User: The target is flavodoxin from Bacillota.

Target sequence: MKILIVFVSSHGTTEKAAHILCDFLDGNVEIVDLNMNAHLDLTPYDGVIIGASIHGGLISRKEKKFISKNIDTLSTKKIGLFLCCMREGEEAVEQFEHAFPKELRDIALTSGLFGGEFIFSKMNMLEKMIVKKVSGETDDISKLDVGLIKEFARQFNAEILCDI

Starting nanobody, numbered sequentially along the chain: QVQLVESGGGLVQAGGSLRLSCAASGSIGSDNTMGWYRQAPGKQRELVATISSSGSTNYADSVKGRFTISRDNAKNTVYLQMNSLKPEDTAVYYCRHQQRTPGVISVYWGQGTQVTVSS

Here is the predicted structure of the unmutated complex.
């Protein structure tokens, strides 16, 4: 069993979530940063997990291109989707639905909202100003929920095993 | 492509010792971290100990002072010396190998070896 986790992360939160997630997944895992790997063959993988964060209300163009380029192949894989964002409740669900196209959401076996982080040392000046204005936070904060990551992994593992 | 083979598990009385070994083969990167995780029945897998290719170690609090991880880089083999074993240490122990290339982290698991500590 081989699982791919792909992500794009500006501040490391989505990458951190992917690293935590892989410790609880059943099988060998490759964690791939789409910023550094423009060419990715999905053939070797039984499952694909796509992790994203929100910038300006959207996921990155690289993730959008990856999804659109590979949508037919992705439909043959076991799919998981996760979003790292600081919004909660209905707002987080809205961000998830705007982030991933319905076509992908419909084939996903497992979806998760893992929470997010503000890591100010990793932000540019504009990002710091926006976060301060919107949230009022000036210190680093993590709302990354390891329990939800573990539950996502448990559900993903169960769906993979059902194909035996 | 990395394959991991664990050995050294078994049944031991509380207070006893076991030594686990894990040999890695295949396309081994020079910058890697190997280690041991364990899974008791009905529980999720938990970290036991890790060791980097440079020799930096990390231990779970529950095993500090009792377990020692070491490695032989020439053989691509990691060892876990387990002393003062307790019934709570009963689990399947999995070898883990992590290596990095630019933009890719690859994680491999062994099949596991059973450790049973009787009271």
């Amino acid at each position: 069993m081989k699982i791919l986790i792909v992500f794009v992360s500006s501040h490391g939160t989505t990458e951190k979530a992917a690293h935590i997630l892989c410790d609880f997944l059943d099988g060998n895992v490759e964690i791939v940063d789409l910023n550094m790997n423009a060419h990715l063959d999905l053939t070797p993988y039984d499952g694909v997990i796509i992790g994203a964060s929100i910038h300006g209300g959207l996921i990155s163009r690289k993730e959008k291109k990856f999804i659109s380029k590979n949508i037919d192949t992705l439909s043959t894989k076991k799919i998981g989707l996760f979003l790292c964002c600081m919004r909660e409740g209905e707002e987080a669900v809205e961000q998830f639905e705007h982030a991933f196209p319905k076509e992908l959401r419909d084939i996903a076996l497992t979806s998760g909202l893992f929470g997010g982080e503000f890591i100010f040392s990793k932000m540019n000046m504009l990002e710091k100003m926006i976060v301060k204005k919107v949230s009022g936070e000036t210190d680093d904060i993590s709302k990354l929920d390891v329990g939800l990551i573990k539950e996502f992994a448990r559900q993903f593992n169960a769906e993979i095993l059902c194909d035996i | 492509q990395v394959q991991l083979v664990e050995s050294g598990g078994g049944l031991v009385q509380a207070g006893g010792s076991l030594r686990l070994s894990c040999a890695a083969s295949g396309s081994i990167g020079s910058d890697n971290t190997m280690g041991w995780y364990r899974q008791a029945p009905g529980k999720q897998r938990e970290l036991v100990a890790t060791i980097s290719s440079s020799g930096s170690t990390n231990y779970a609090d529950s095993v500090k002072g009792r377990f020692t991880i070491s490695r032989d880089n020439a053989k691509n083999t990691v060892y876990l010396q387990m002393n003062s074993l307790k019934p709570e240490d009963t689990a399947v122990y999995y070898c883990r190998h992590q290596q990095r290339t630019p933009g890719v982290i690859s994680v491999y698991w062994g099949q596991g070896t059973q450790v049973t500590v009787s009271s």

Reply: Every structure and binding effect discussed here is computed, not measured.

User: Would V104W, in the binder's CDR3 loop, raise or lower binding relative to the starting design?

Reply: Neither; predicted binding stays about the same, so V104 is kept. Valine rests against target V32. Tryptophan keeps that contact, reaches target E30, N37 and L40, and hydrogen-bonds to E30. However, binder Y37 loses its hydrogen bond to target D23, which may offset the gains.

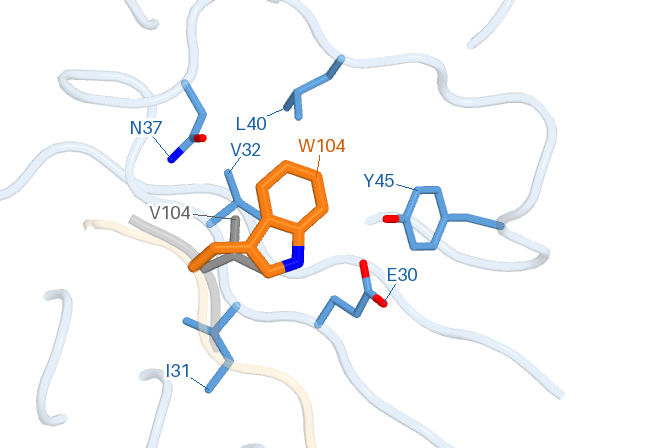
V104W, with the old side chain gray, the new one orange, and target residues including E30, V32, N37 and L40 blue. The close-ups each come from a single predicted structure, whose polar contacts are dashed; some don't hold up in repeat predictions, and the text doesn't count them.

User: Does V104L make the binder stick better?

Reply: No, it is predicted to bind worse. Leucine lies against target E30 instead of V32. Binder S106 also loses its hydrogen bond to E30, and binder Q44 its contact with target F24. Trading a nonpolar neighbour for a charged one probably suits leucine poorly.

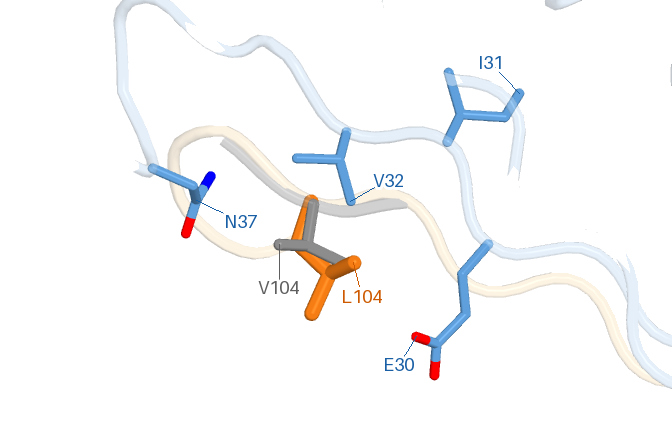
V104L beside target E30, I31, V32 and N37.

User: Is the P102L variant a stronger binder than the starting design?

Reply: No, it is modelled as weaker. This CDR3 proline only grazes target M36 and N37, and leucine only grazes N37. Next door, though, binder G103 loses its backbone hydrogen bonds to target D33 and N37, and binder S106 lets go of target E30. Proline's rigid ring may hold the loop in shape for those bonds.

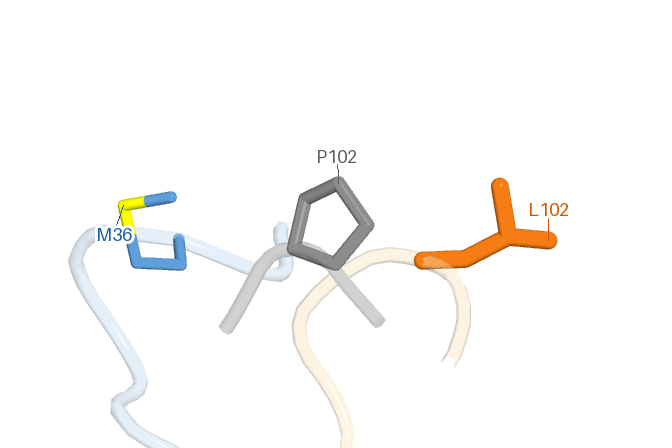
P102L near target M36.

User: Does V107W favour or disfavour binding?

Reply: It strongly disfavours binding in the predictions. V107, in CDR3, pairs its backbone with that of V29 in a target strand. With tryptophan, the binder cannot be placed reliably, so there are no new contacts to interpret. The double ring may simply be too large.

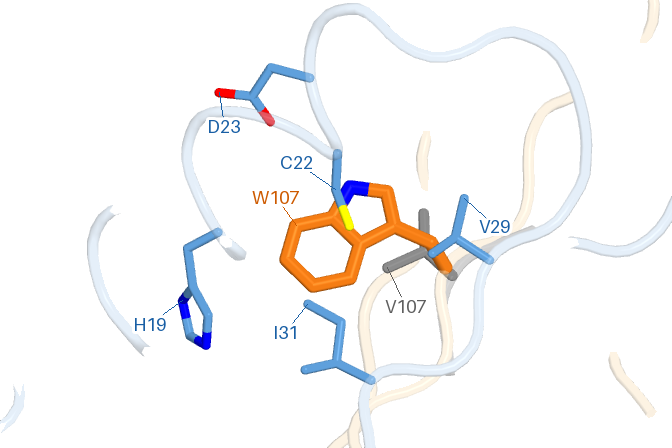
V107W with target H19, C22, D23, V29 and I31.

User: Does I105T improve affinity for the target?

Reply: Yes, predicted affinity improves, and this becomes the best design so far. Both residues at this CDR3 position make a backbone hydrogen bond with target I31, but threonine gives up isoleucine's packing against H19, on a target helix. That loss alone does not explain the gain, though a smaller, polar side chain may be a better neighbour for histidine.

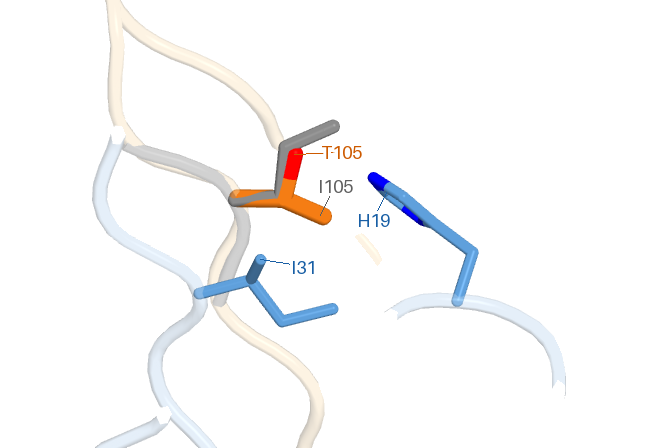
I105T beside target H19 and I31.

User: True or false: added to I105T, G103K changes binding very little.

Reply: False; computed binding deteriorates. The backbone of this CDR3 glycine hydrogen-bonds to target D33 and N37, whereas lysine merely leans on N37. Binder S106 also loses its bond to target E30, and binder V107 its contact with target C22. Glycine may permit a backbone shape that other residues find difficult.

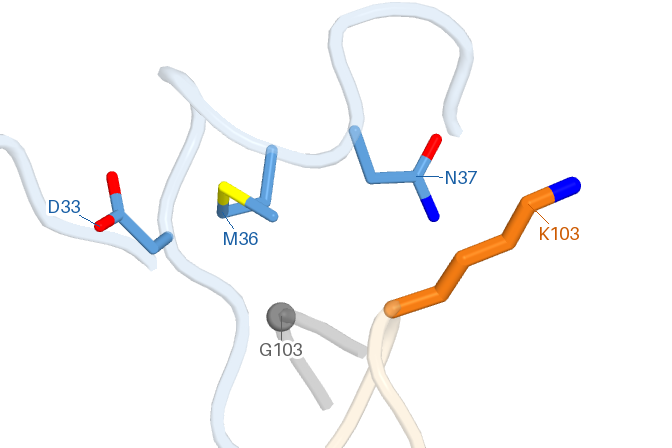
G103K with target D33, M36 and N37.

User: Would R96F be expected to raise or lower binding?

Reply: Lower it, most likely. R96, at the base of CDR3, forms a salt bridge with D23 on a target helix. Phenylalanine has no charge to offer the aspartate and finds no lasting contact with the target, which probably accounts for the drop.

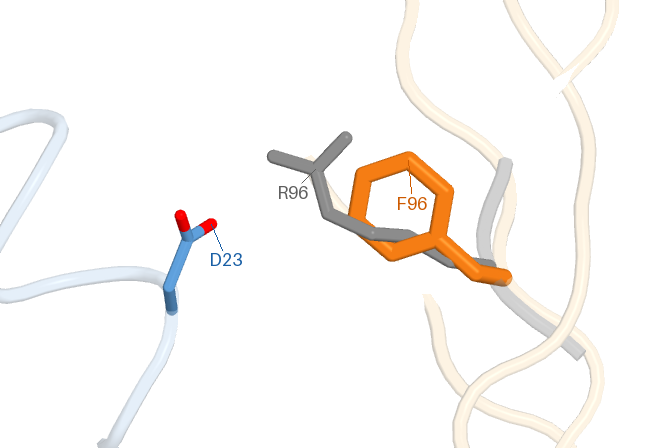
R96F near target D23.

User: Does V107I help the binder hold on to the target?

Reply: Yes, it improves predicted binding, making I105T+V107I the best design so far. Valine touches target C22 and pairs with the backbone of target V29. Isoleucine keeps both interactions and also nestles against target V29 and I31. Its extra carbon appears to fill a hydrophobic space between helix and strand.

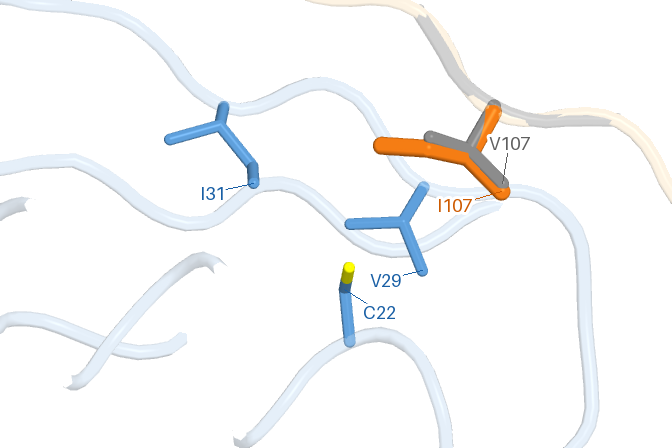
V107I among target C22, V29 and I31.

User: Is the S106T variant a stronger binder than I105T+V107I alone?

Reply: No, it is predicted to be weaker. Serine and threonine both hydrogen-bond to target E30 from this CDR3 position, and the only new contact is binder V104 against E30. The contacts do not explain the loss.

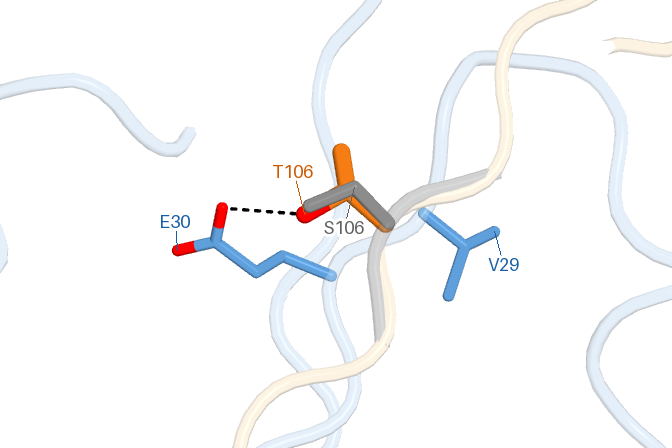
S106T beside target V29 and E30.

User: Comment on whether I107A favours or disfavours binding.

Reply: It disfavours modelled binding. Alanine keeps the backbone bond to target V29 but loses isoleucine's packing against target C22, V29 and I31. Binder Y37 also parts from target D23. Binder T105 gains a contact with target I31, apparently too little to make up for the emptied space.

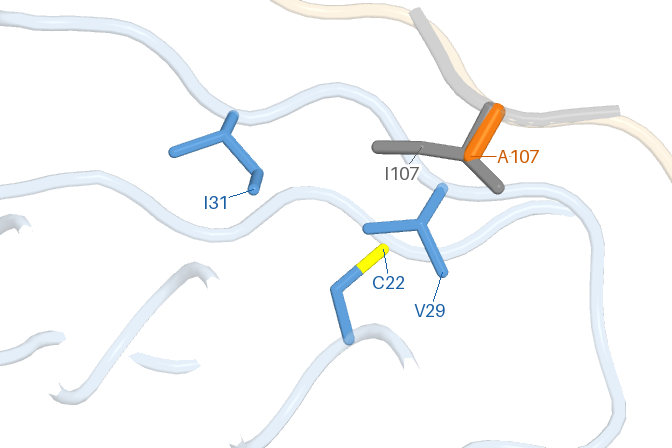
I107A with target C22, V29 and I31.

User: Does T105S improve the binder's affinity?

Reply: No, predicted affinity is about steady, so T105 stays. In the best design so far, T105 hydrogen-bonds to target H19 as well as pairing with the backbone of target I31. Serine does both, although binder I107 loses its packing against target V29. This suggests that threonine's hydroxyl matters more than its methyl group.

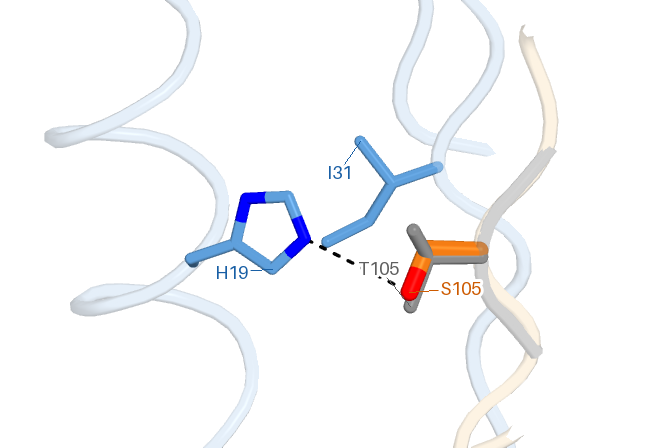
T105S next to target H19 and I31.

User: True or false: the reversal T105I changes binding very little.

Reply: False; binding is predicted to worsen. Isoleucine keeps the backbone bond to target I31 but replaces the hydrogen bond to target H19 with simple packing. Binder S106 also loses its bond to target E30. The apparent preference for a hydroxyl here holds with either valine or isoleucine at binder position 107.

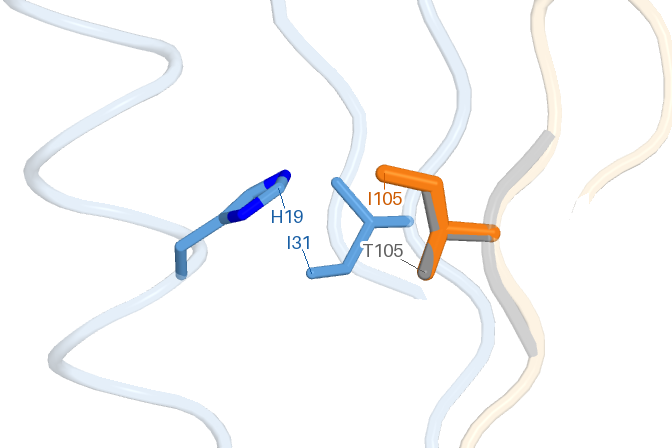
T105I with target H19 and I31.

User: Relative to the best design so far, would T105H raise or lower binding?

Reply: It is expected to lower it sharply. Like threonine, histidine hydrogen-bonds to target H19 and I31, and it also presses against H19. Binder Y108 gains a bond to target E30, but in the binder's framework, Y37 loses target D23 and Q44 loses target F24. The larger ring may keep its local bonds at the cost of shifting the rest of the binder.

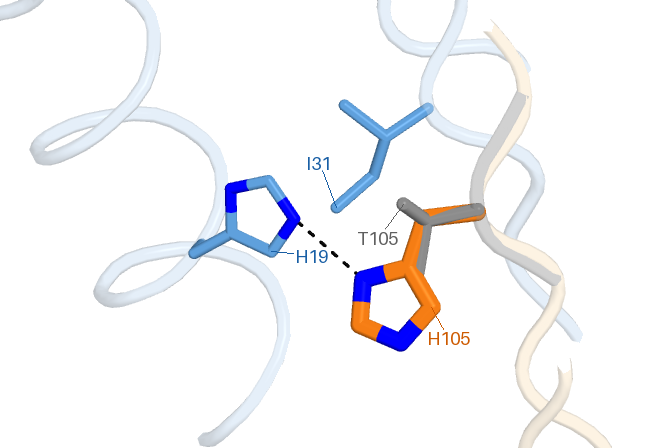
T105H beside target H19 and I31.

User: Does G103M make the binder stick better?

Reply: No, computed binding gets worse. Methionine lies against M36 and N37 in a target loop, but glycine's backbone bonds to target D33 and N37 disappear. Target E30 now touches binder V104 and loses its bond to binder S106. The added packing seems a poor exchange for those hydrogen bonds.

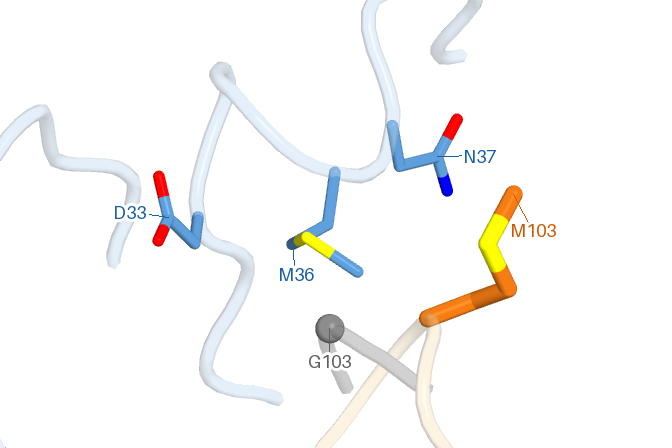
G103M near target D33, M36 and N37.

User: Is the G103S variant stronger than the best design so far?

Reply: No, it is modelled as weaker. Serine also touches target M36 and N37 while forfeiting glycine's backbone bonds, with the same rearrangement around target E30. That so small a side chain behaves like methionine points to backbone geometry more than bulk.

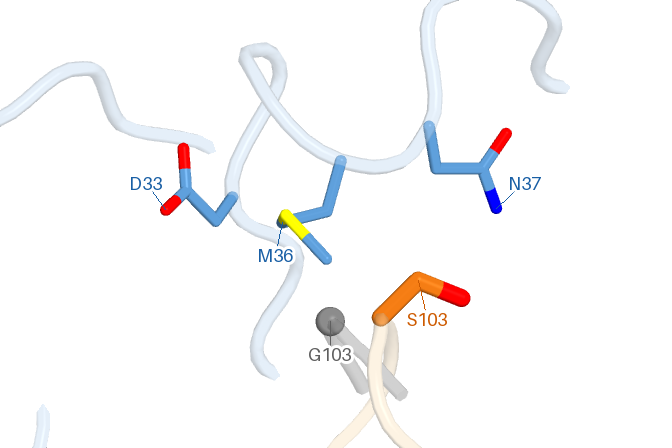
G103S with target D33, M36 and N37.

User: Does G103N work for or against binding?

Reply: Against it, according to the predictions. Asparagine loses glycine's backbone bonds and only brushes target I31, V32, D33 and M36. Binder V104 and T105 gain packing against target E30 and H19 respectively, but binder S106 again loses its bond to E30. Asparagine can often adopt glycine-like backbone shapes, yet it seems unable to stand in here.

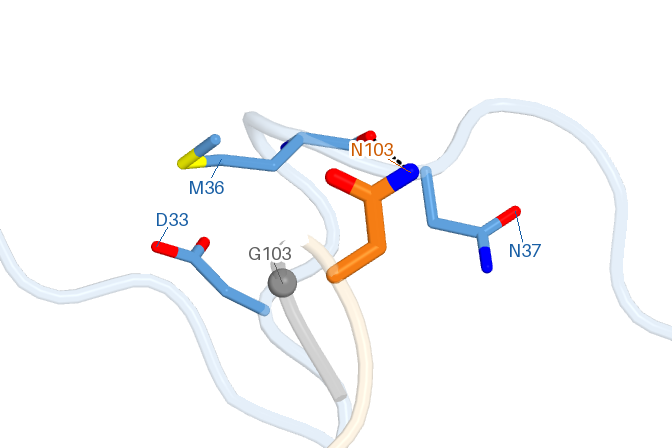
G103N beside target D33, M36 and N37.

User: Tell me whether I107F improves affinity.

Reply: No, predicted affinity drops. Phenylalanine keeps isoleucine's contacts with target C22, V29 and I31 and also reaches target H19, while binder S106 gains packing against target E30. But binder Y37 loses both its hydrogen bond and its packing with target D23. The ring may overfill the space and ease the framework away from the helix.

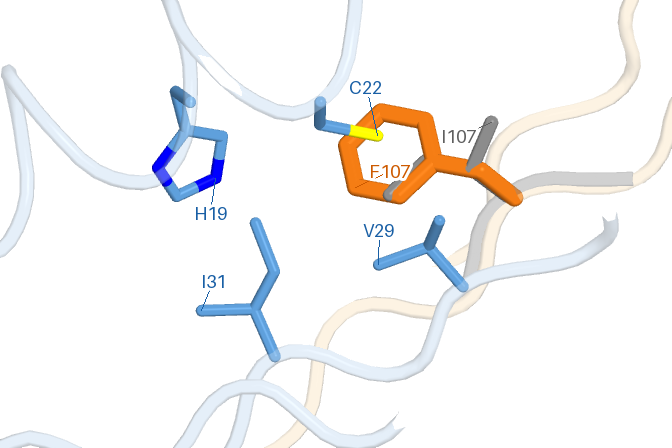
I107F among target H19, C22, V29 and I31.

User: True or false: T105L changes binding very little.

Reply: False; modelled binding deteriorates greatly. Leucine keeps the backbone bond to target I31 and rests against target H19 and I31, but cannot make threonine's hydrogen bond to H19. The bonds from binder Y37 to target D23 and binder S106 to target E30 also vanish. As with histidine, bulk here seems to disturb the wider interface.

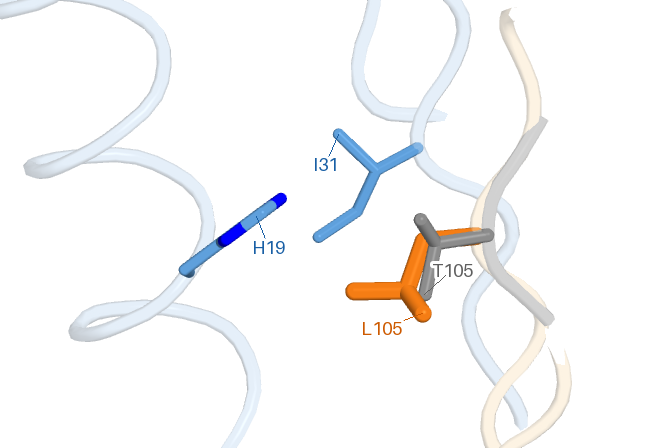
T105L next to target H19 and I31.

User: Which design comes out best overall?

Reply: I105T+V107I, which is predicted to bind far better than the starting design and has a confidently modelled interface.

Its sequence is: QVQLVESGGGLVQAGGSLRLSCAASGSIGSDNTMGWYRQAPGKQRELVATISSSGSTNYADSVKGRFTISRDNAKNTVYLQMNSLKPEDTAVYYCRHQQRTPGVTSIYWGQGTQVTVSS

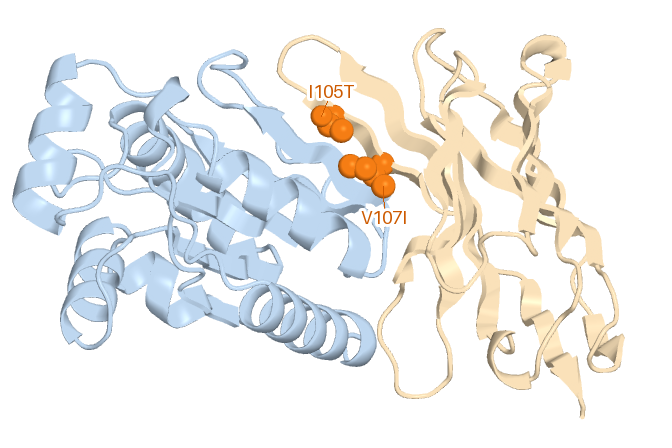
The whole final complex, with the target pale blue, the binder pale orange and the side chains changed by I105T+V107I as orange spheres.

User: What does this target want from a binder?

Reply: The predictions favour a CDR3 that runs along the target's strand, with binder positions 103, 105 and 107 pairing backbone to backbone with target D33, I31 and V29. Position 103 does best as glycine, preceded by proline. Position 105 prefers a small hydroxyl side chain, threonine or serine, facing target H19. Position 107 prefers isoleucine against target C22, V29 and I31, where alanine and valine seem too small and aromatic rings too large. Serine is favoured over threonine at 106, facing target E30, while 104 accepts valine or tryptophan better than leucine.

Around that strand, the predictions favour keeping the positive charge of binder R96 beside target D23. The modelled framework adds Y37 and W109 against target D23, Q44 against target F24 and K150, and a salt bridge from R45 to target D26, though no variant changes these framework residues.

The changes to avoid, on these predictions, are a side chain at 103, bulk at 105, a poor size match at 107 and removal of the salt bridge at 96. Extra local contact tends not to help when hydrogen bonds elsewhere are lost with it.